Designing a minibinder against a Sulfuricella adhesin-like protein

How can a small helical protein cover a surface where greasy side chains lie among charged and polar ones? Burying the former is generally favorable, while taking water from the latter carries a cost. That was the problem posed by the strands and loops of the surface-adhesin protein E-like domain-containing protein from Sulfuricella sp.

The target sequence was: MRVLAIFFLVGIATFSNAAEWVEVSRISDNTREVDKGSIKGDKPVIAFTSRHVVADSGELKVGRNNVKYMVMEQRVDCAKRTIVVLSSEAQREDGTSISKQRLVGQDDNSVVTGSVDDDILKFVCG

The starting binder, 70 residues long, was: SETLAQAFKKLKDPKEIAEYIFKIAKEMGPSSIPYLLFIASVAMEEMGVENVPEAIKETIEELKELMAAQ

Folding the sequences together gives this model.
């Protein structure tokens, strides 16, 4: 009689490490998502993982590899309203890596009101 | 409708590519620039550009000049 409740609790526990992607902005076919479980740090400085989602399968290729995601490690300053990308990784649909790079020496940039970055800032800064 | 990769393939040099990236980054924000540069590099490889790393370096230099002038 409580078998379904126990099964769901166990199932939830086994997926606790999965990313929690939330769509935070869309302009035309440009979709931007944030991994809600990745949001960390103490305000005003917040670190998080975001990604671009490629709309059409096969639209972007590296050799025979279809790029589905560009995953980025980012930092935002909620008080100064600045944002920076620290690393990027092109991924296949199954989440495996095509290429990865660290973006050393990047300057934090001001967030323009009404931009995709503003939507990201509002989501992670609460 | 035209994809970003198709649009980049129509541009003839790093200056035009940087100008296009700058235009898009005004709406998407500067955190989109690594994504746009990646798409540009893929388009350059597909077009047979001889030295894609150098062309991307030139694109970044042009982009920094545009951002500084703004």
């Amino acid at each position: 009689m409580r078998v379904l409740a126990i099964f769901f609790l166990v199932g939830i526990a086994t997926f606790s490490n999965a990313a929690e992607w939330v769509e935070v902005s869309r302009i035309s076919d440009n979709t931007r998502e944030v991994d809600k479980g990745s949001i960390k740090g103490d305000k005003p400085v917040i670190a998080f993982t975001s990604r671009h989602v490629v709309a059409d399968s096969g639209e972007l290729k590296v050799g025979r590899n279809n790029v589905k995601y560009m995953v980025m490690e980012q930092r935002v300053d909620c008080a100064k309203r600045t944002i920076v990308v620290l690393s990027s990784e092109a991924q296949r649909e199954d989440g495996t890596s095509i290429s990865k790079q660290r973006l050393v020496g990047q300057d934090d940039n001001s967030v323009v009101t009404g931009s995709v970055d503003d939507d990201i800032l509002k989501f992670v800064c609460g | 409708s035209e994809t970003l990769a198709q649009a980049f393939k129509k541009l003839k040099d790093p200056k035009e590519i940087a100008e296009y990236i700058f235009k898009i980054a005004k709406e998407m924000g500067p955190s989109s620039i690594p994504y746009l540069l990646f798409i540009a590099s893929v388009a350059m490889e597909e077009m047979g550009v001889e030295n894609v790393p150098e062309a991307i370096k030139e694109t970044i230099e042009e982009l920094k000049e545009l951002m500084a002038a703004q």

Every structure and binding outcome here was computed, not measured. Each variant was made from the best design so far, the parent sequence. At the start, the binder's third helix supplied most of the interface.

Variant 1 combined E27T, G29H, Y35L and F38L, which were predicted to make the binder bind far worse. In the parent's third helix, Tyr35 had rested on target His52 and Met70, and Phe38 among Leu60, Val62, Val67, Met70 and Ala90. Losing both rings may have left this patch poorly covered, but no reliable pose emerged.

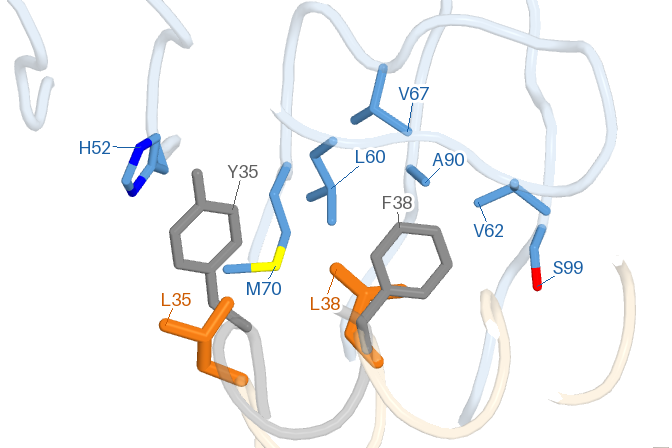
F38L and Y35L near target His52, Leu60 and Met70, with old side chains gray, new ones orange and target residues blue. Dashes in these pictures mark polar contacts in a single prediction; a bond that most other predictions lack is treated as absent in the text.

With M28E, S32D, F38V and V42W, variant 2 was expected to bind far more poorly. Binder Met28 had touched target Val116, and binder Val42 had met Leu60. The variant could not be placed with confidence, perhaps because it added two acids while reshaping the hydrophobic face.

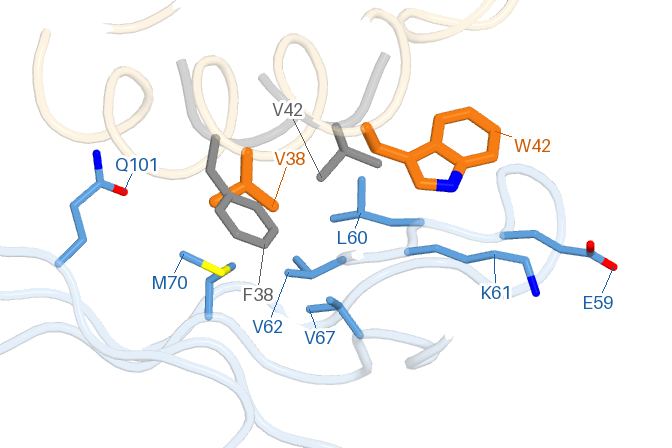
F38V and V42W near target Leu60, Val62 and Met70.

After T3K, G29N and F38W, the modelled interface of variant 3 was much less stable. Binder Thr3, in a loop, had lain against target Glu59. Tryptophan may have been too bulky at 38, or the loop at 29 may have needed glycine's flexibility; the uncertain pose settled neither possibility.

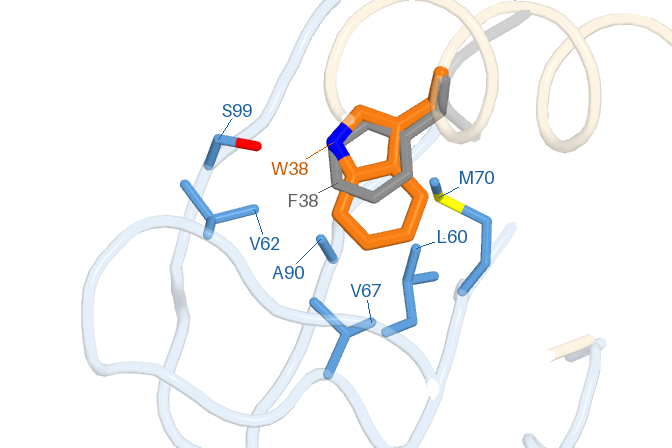
F38W, laid onto the parent's pose, near target Leu60, Val67 and Met70.

Given T3D, P30I, P34V and F38D, variant 4 was predicted to form its complex far less readily. Binder Pro30 had contacted target Asn109, and binder Pro34 had covered Val85 and Leu103. No dependable pose remained, and an aspartate facing the nonpolar patch was a likely liability.

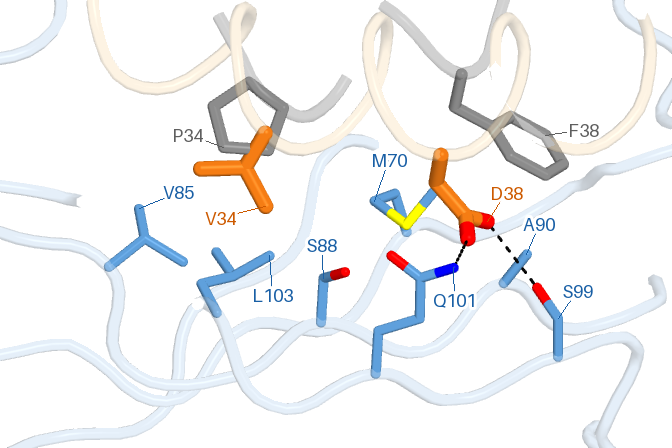
F38D and P34V near target Met70, Val85 and Leu103.

In variant 5, L4P, Y35F, V42I and I60T made predicted binding worse. Binder Phe35 kept target His52 and Met70 and, like Pro4, reached Leu60, while Ile42 shifted to Val62. Binder position 60 made no steady contact. However, binder Phe38 lost Leu60 and Val62, and Glu27 lost its backbone hydrogen bond to target Val116, which may have outweighed the gains.

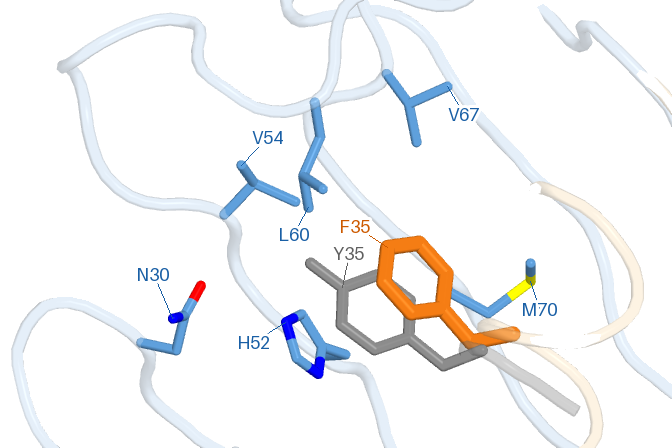
Y35F near target His52, Leu60 and Met70.

With L4I, S31K, P34E and V42P, binding of variant 6 was expected to be far poorer. Binder Ser31 had hydrogen-bonded to target Arg32 and Asp117, an arrangement a long lysine would struggle to copy. Proline at 42 could also have disturbed the helix, though there was no trustworthy pose to inspect.

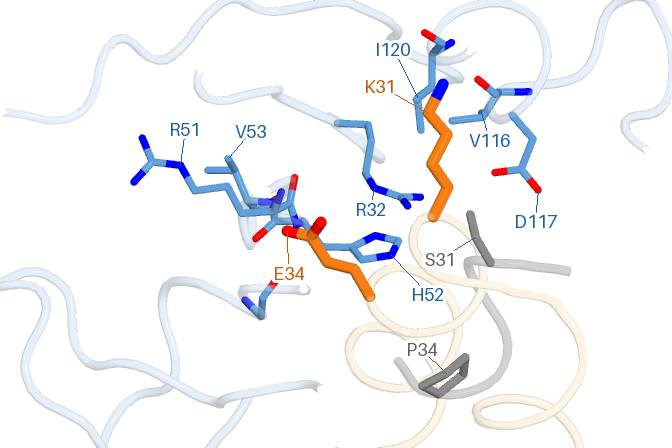
S31K and P34E, laid onto the parent's pose, with target Arg32, His52 and Asp117.

The interface of variant 7, after A5M, E27K and Y35V, was computed to be far less stable. Binder Met5 reached target Leu60, Lys27 kept the backbone bond to Val116, and Val35 touched His52, Met70 and Met72. Binder Phe38 lost Leu60, but the contacts hardly explained so large a decline.

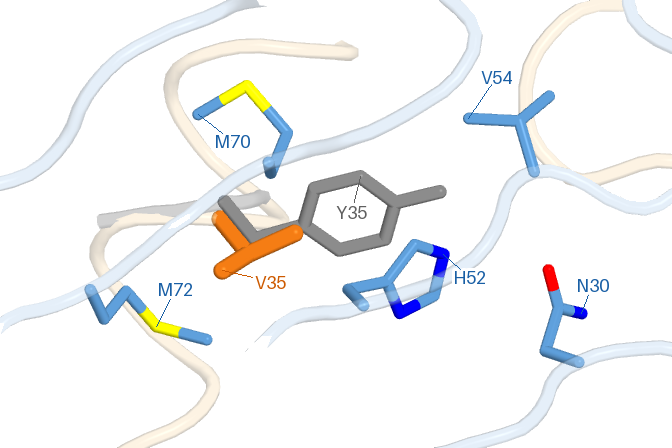
Y35V near target His52, Met70 and Met72.

Carrying L4S, S31T and F38D, variant 8 was predicted to associate much less readily. Threonine added a branch at the binder's hydrogen-bonding serine, and aspartate again replaced its central ring. Either could account for the absence of a convincing pose.

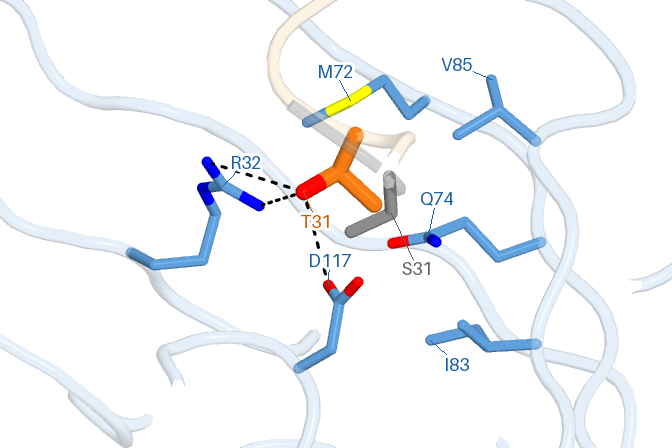
S31T near target Arg32, Gln74 and Asp117.

In variant 9, E27D, M28P, S31V and I39V made modelled binding far worse. Binder Val31 had no hydroxyl to offer target Arg32 or Asp117, and Pro28 may have distorted the second helix where it had met target Val116. The pose was unresolved.

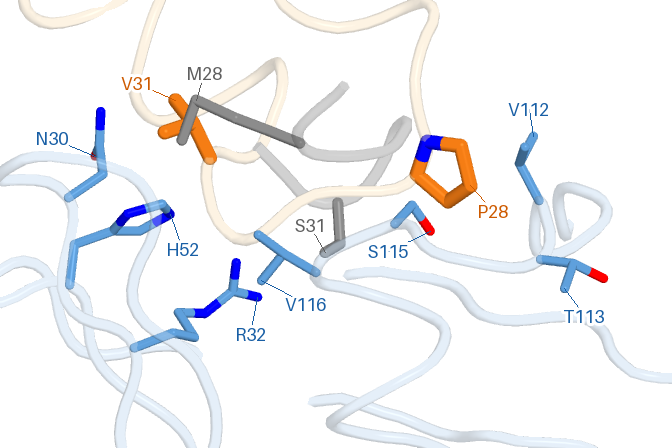
S31V and M28P, laid onto the parent's pose, with target Arg32, Ser115 and Val116.

With L11K, Y35F and V42I, variant 10 was expected to bind more poorly. The binder's loop position 11 remained without a steady partner, and Phe35 kept target His52 and Met70. Binder Ile42 traded Leu60 for Lys61 and Val62, and Phe38 also left Leu60, suggesting that weaker coverage of this target leucine was costly.

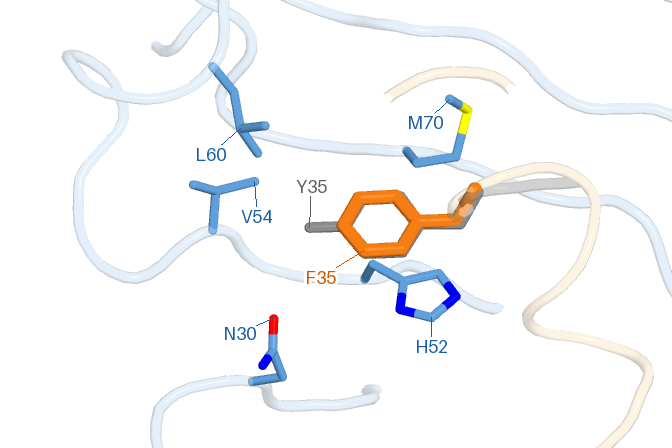
Y35F near target Asn30, His52 and Met70.

After L4F, A5F and F38L, the predicted interface of variant 11 was more stable, and it became the parent sequence. In the binder's first helix, Phe4 only grazed target Asn30, as leucine had, but Phe5 settled against Glu59. Binder Leu38 retained only Met70, while Thr3 lost Glu59 and Pro34 loosened from Leu103. In exchange, binder Met28, Tyr35 and Val42 gained target Ile27, Val54 and Lys61, respectively. The redistributed packing may have helped, but no single mutation could be credited, and F38L had also been part of variant 1.

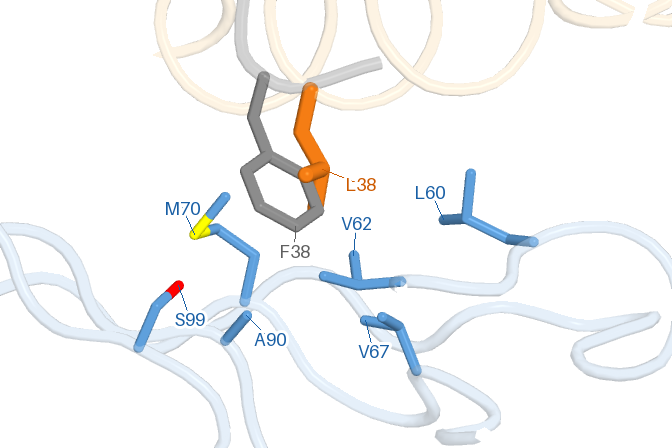
F38L near target Leu60, Val62, Val67 and Met70.

Given F5D, G29H, S31K and Y35H, variant 12 was predicted to form its complex far less readily. In the new parent, Ser31 had hydrogen-bonded to target Gln74 and Asp117, and Tyr35 to Asn30. The mutations put those bonds at risk and set an acid where Phe5 had met target Glu59, plausibly explaining why no reliable pose appeared.

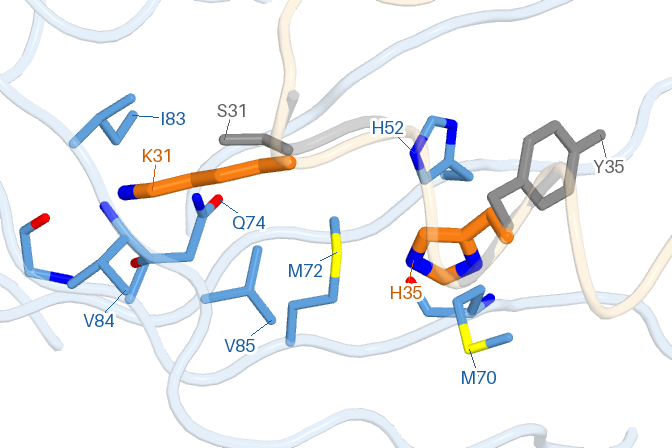
Y35H and S31K, laid onto the parent's pose, with target His52, Met70 and Gln74.

In variant 13, M28E, S32P, P34S and V42T made computed binding far worse. Binder Glu28 formed a salt bridge with target Arg32 but gave up methionine's packing against Ile27 and Val116. Binder Pro32 lost serine's hydrogen bond to Arg32, Ser34 touched Val85 and Leu103, and Thr42 exchanged Leu60 and Lys61 for Val62. The new charge pair apparently could not repay the losses.

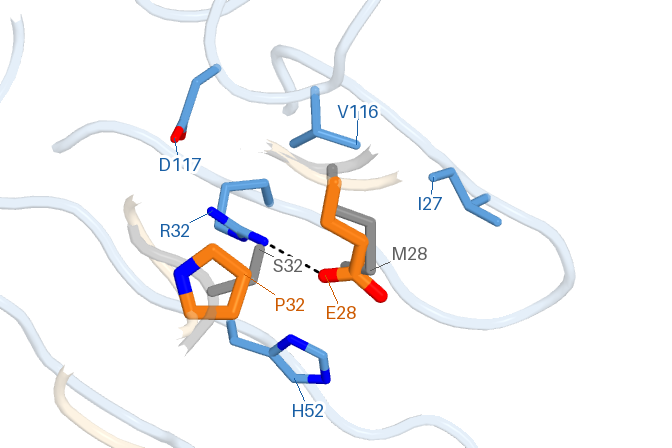
M28E and S32P near target Ile27, Arg32 and Val116.

With E27I, Y35F and V42I, binding of variant 14 was expected to be far poorer. Binder Glu27 had only brushed target Ser115 and Val116, and Phe35 lacked the hydroxyl for bonding to Asn30. These modest contacts did not clearly explain why the pose became uncertain.

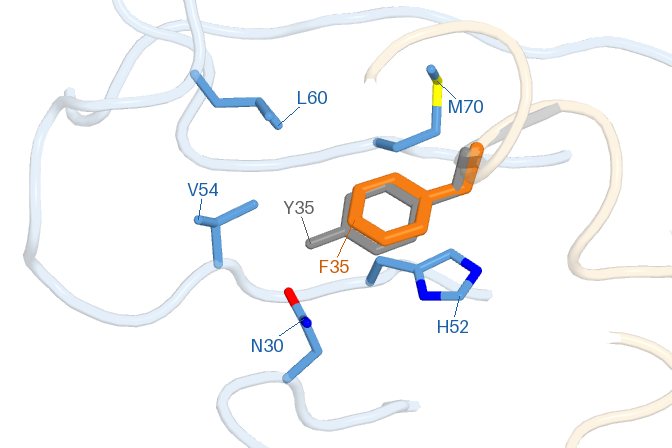
Y35F near target Asn30, Val54 and Met70.

After F4I, A25V, Y35F and V42I, the modelled interface of variant 15 was more stable, and it became the parent sequence. Binder Phe35 replaced the hydrogen bond to target Asn30 with packing and kept His52, Val54 and Met70. Binder Ile42 added Val62 while holding Leu60 and Lys61, Phe5 reached Leu60, and Thr3 regained Glu59. Binder Ile4 merely skimmed the target, and Val25 had no steady contact. Since Y35F and V42I had appeared together in three losing variants, their value seemed to depend on the surrounding sequence.

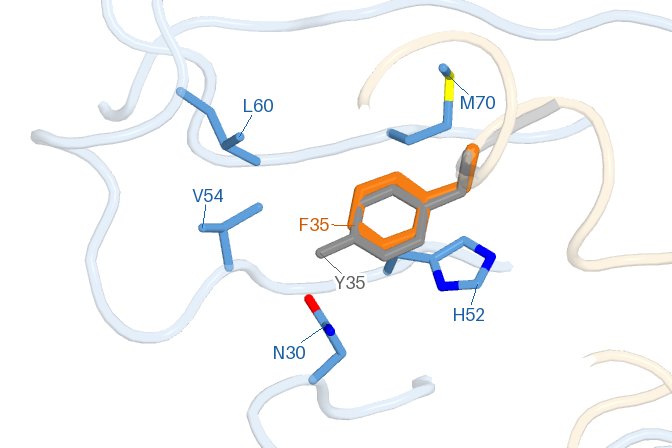
Y35F near target Asn30, His52, Val54 and Met70.

Carrying Q6K, K23E and T59V, variant 16 was predicted to associate far less readily. None of the new side chains touched the target steadily, yet binder Thr3 and Phe5 both lost target Glu59. An indirect shift of the first helix was one possible cause.

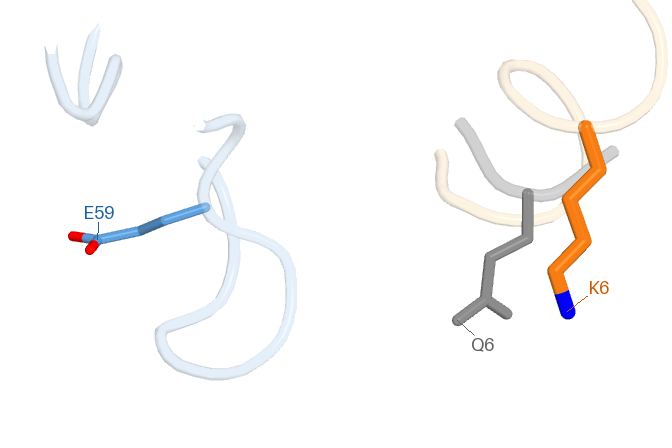
Q6K with target Glu59.

The best design was therefore variant 15, predicted to bind far better than the start and with a confidently modelled interface. Relative to the start, it carried L4I, A5F, A25V, Y35F, F38L and V42I.

Its sequence was: SETIFQAFKKLKDPKEIAEYIFKIVKEMGPSSIPFLLLIASIAMEEMGVENVPEAIKETIEELKELMAAQ

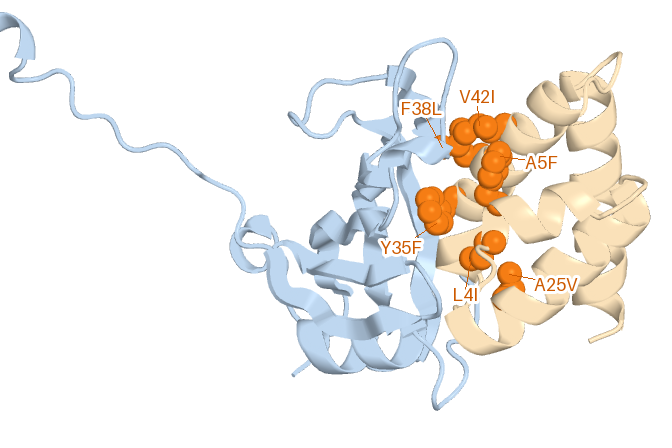
The final complex, with the target pale blue, the binder pale orange and side chains that differ from the start as orange spheres.

The predictions favored a hydrophobic face on the binder's third helix: proline at 34 against target Val85 and Leu103, an aromatic ring at 35 over His52, Val54 and Met70, leucine at 38 on Met70, and isoleucines at 39 and 42 on the Leu60 loop. Around that face, they favored a small serine at binder position 31 bonding to target Gln74 and Asp117, methionine at 28 against Ile27 and Val116, backbone bonds from 27 and 28 to Val116 and Asp117, and binder Thr3 and Phe5 against target Glu59. They disfavored variants with acids at binder positions 5, 28, 34 or 38, larger residues at 29 or 31, aliphatic residues at 35, or new prolines in helices. Because the mutations always came in groups, these preferences were inferred from combinations.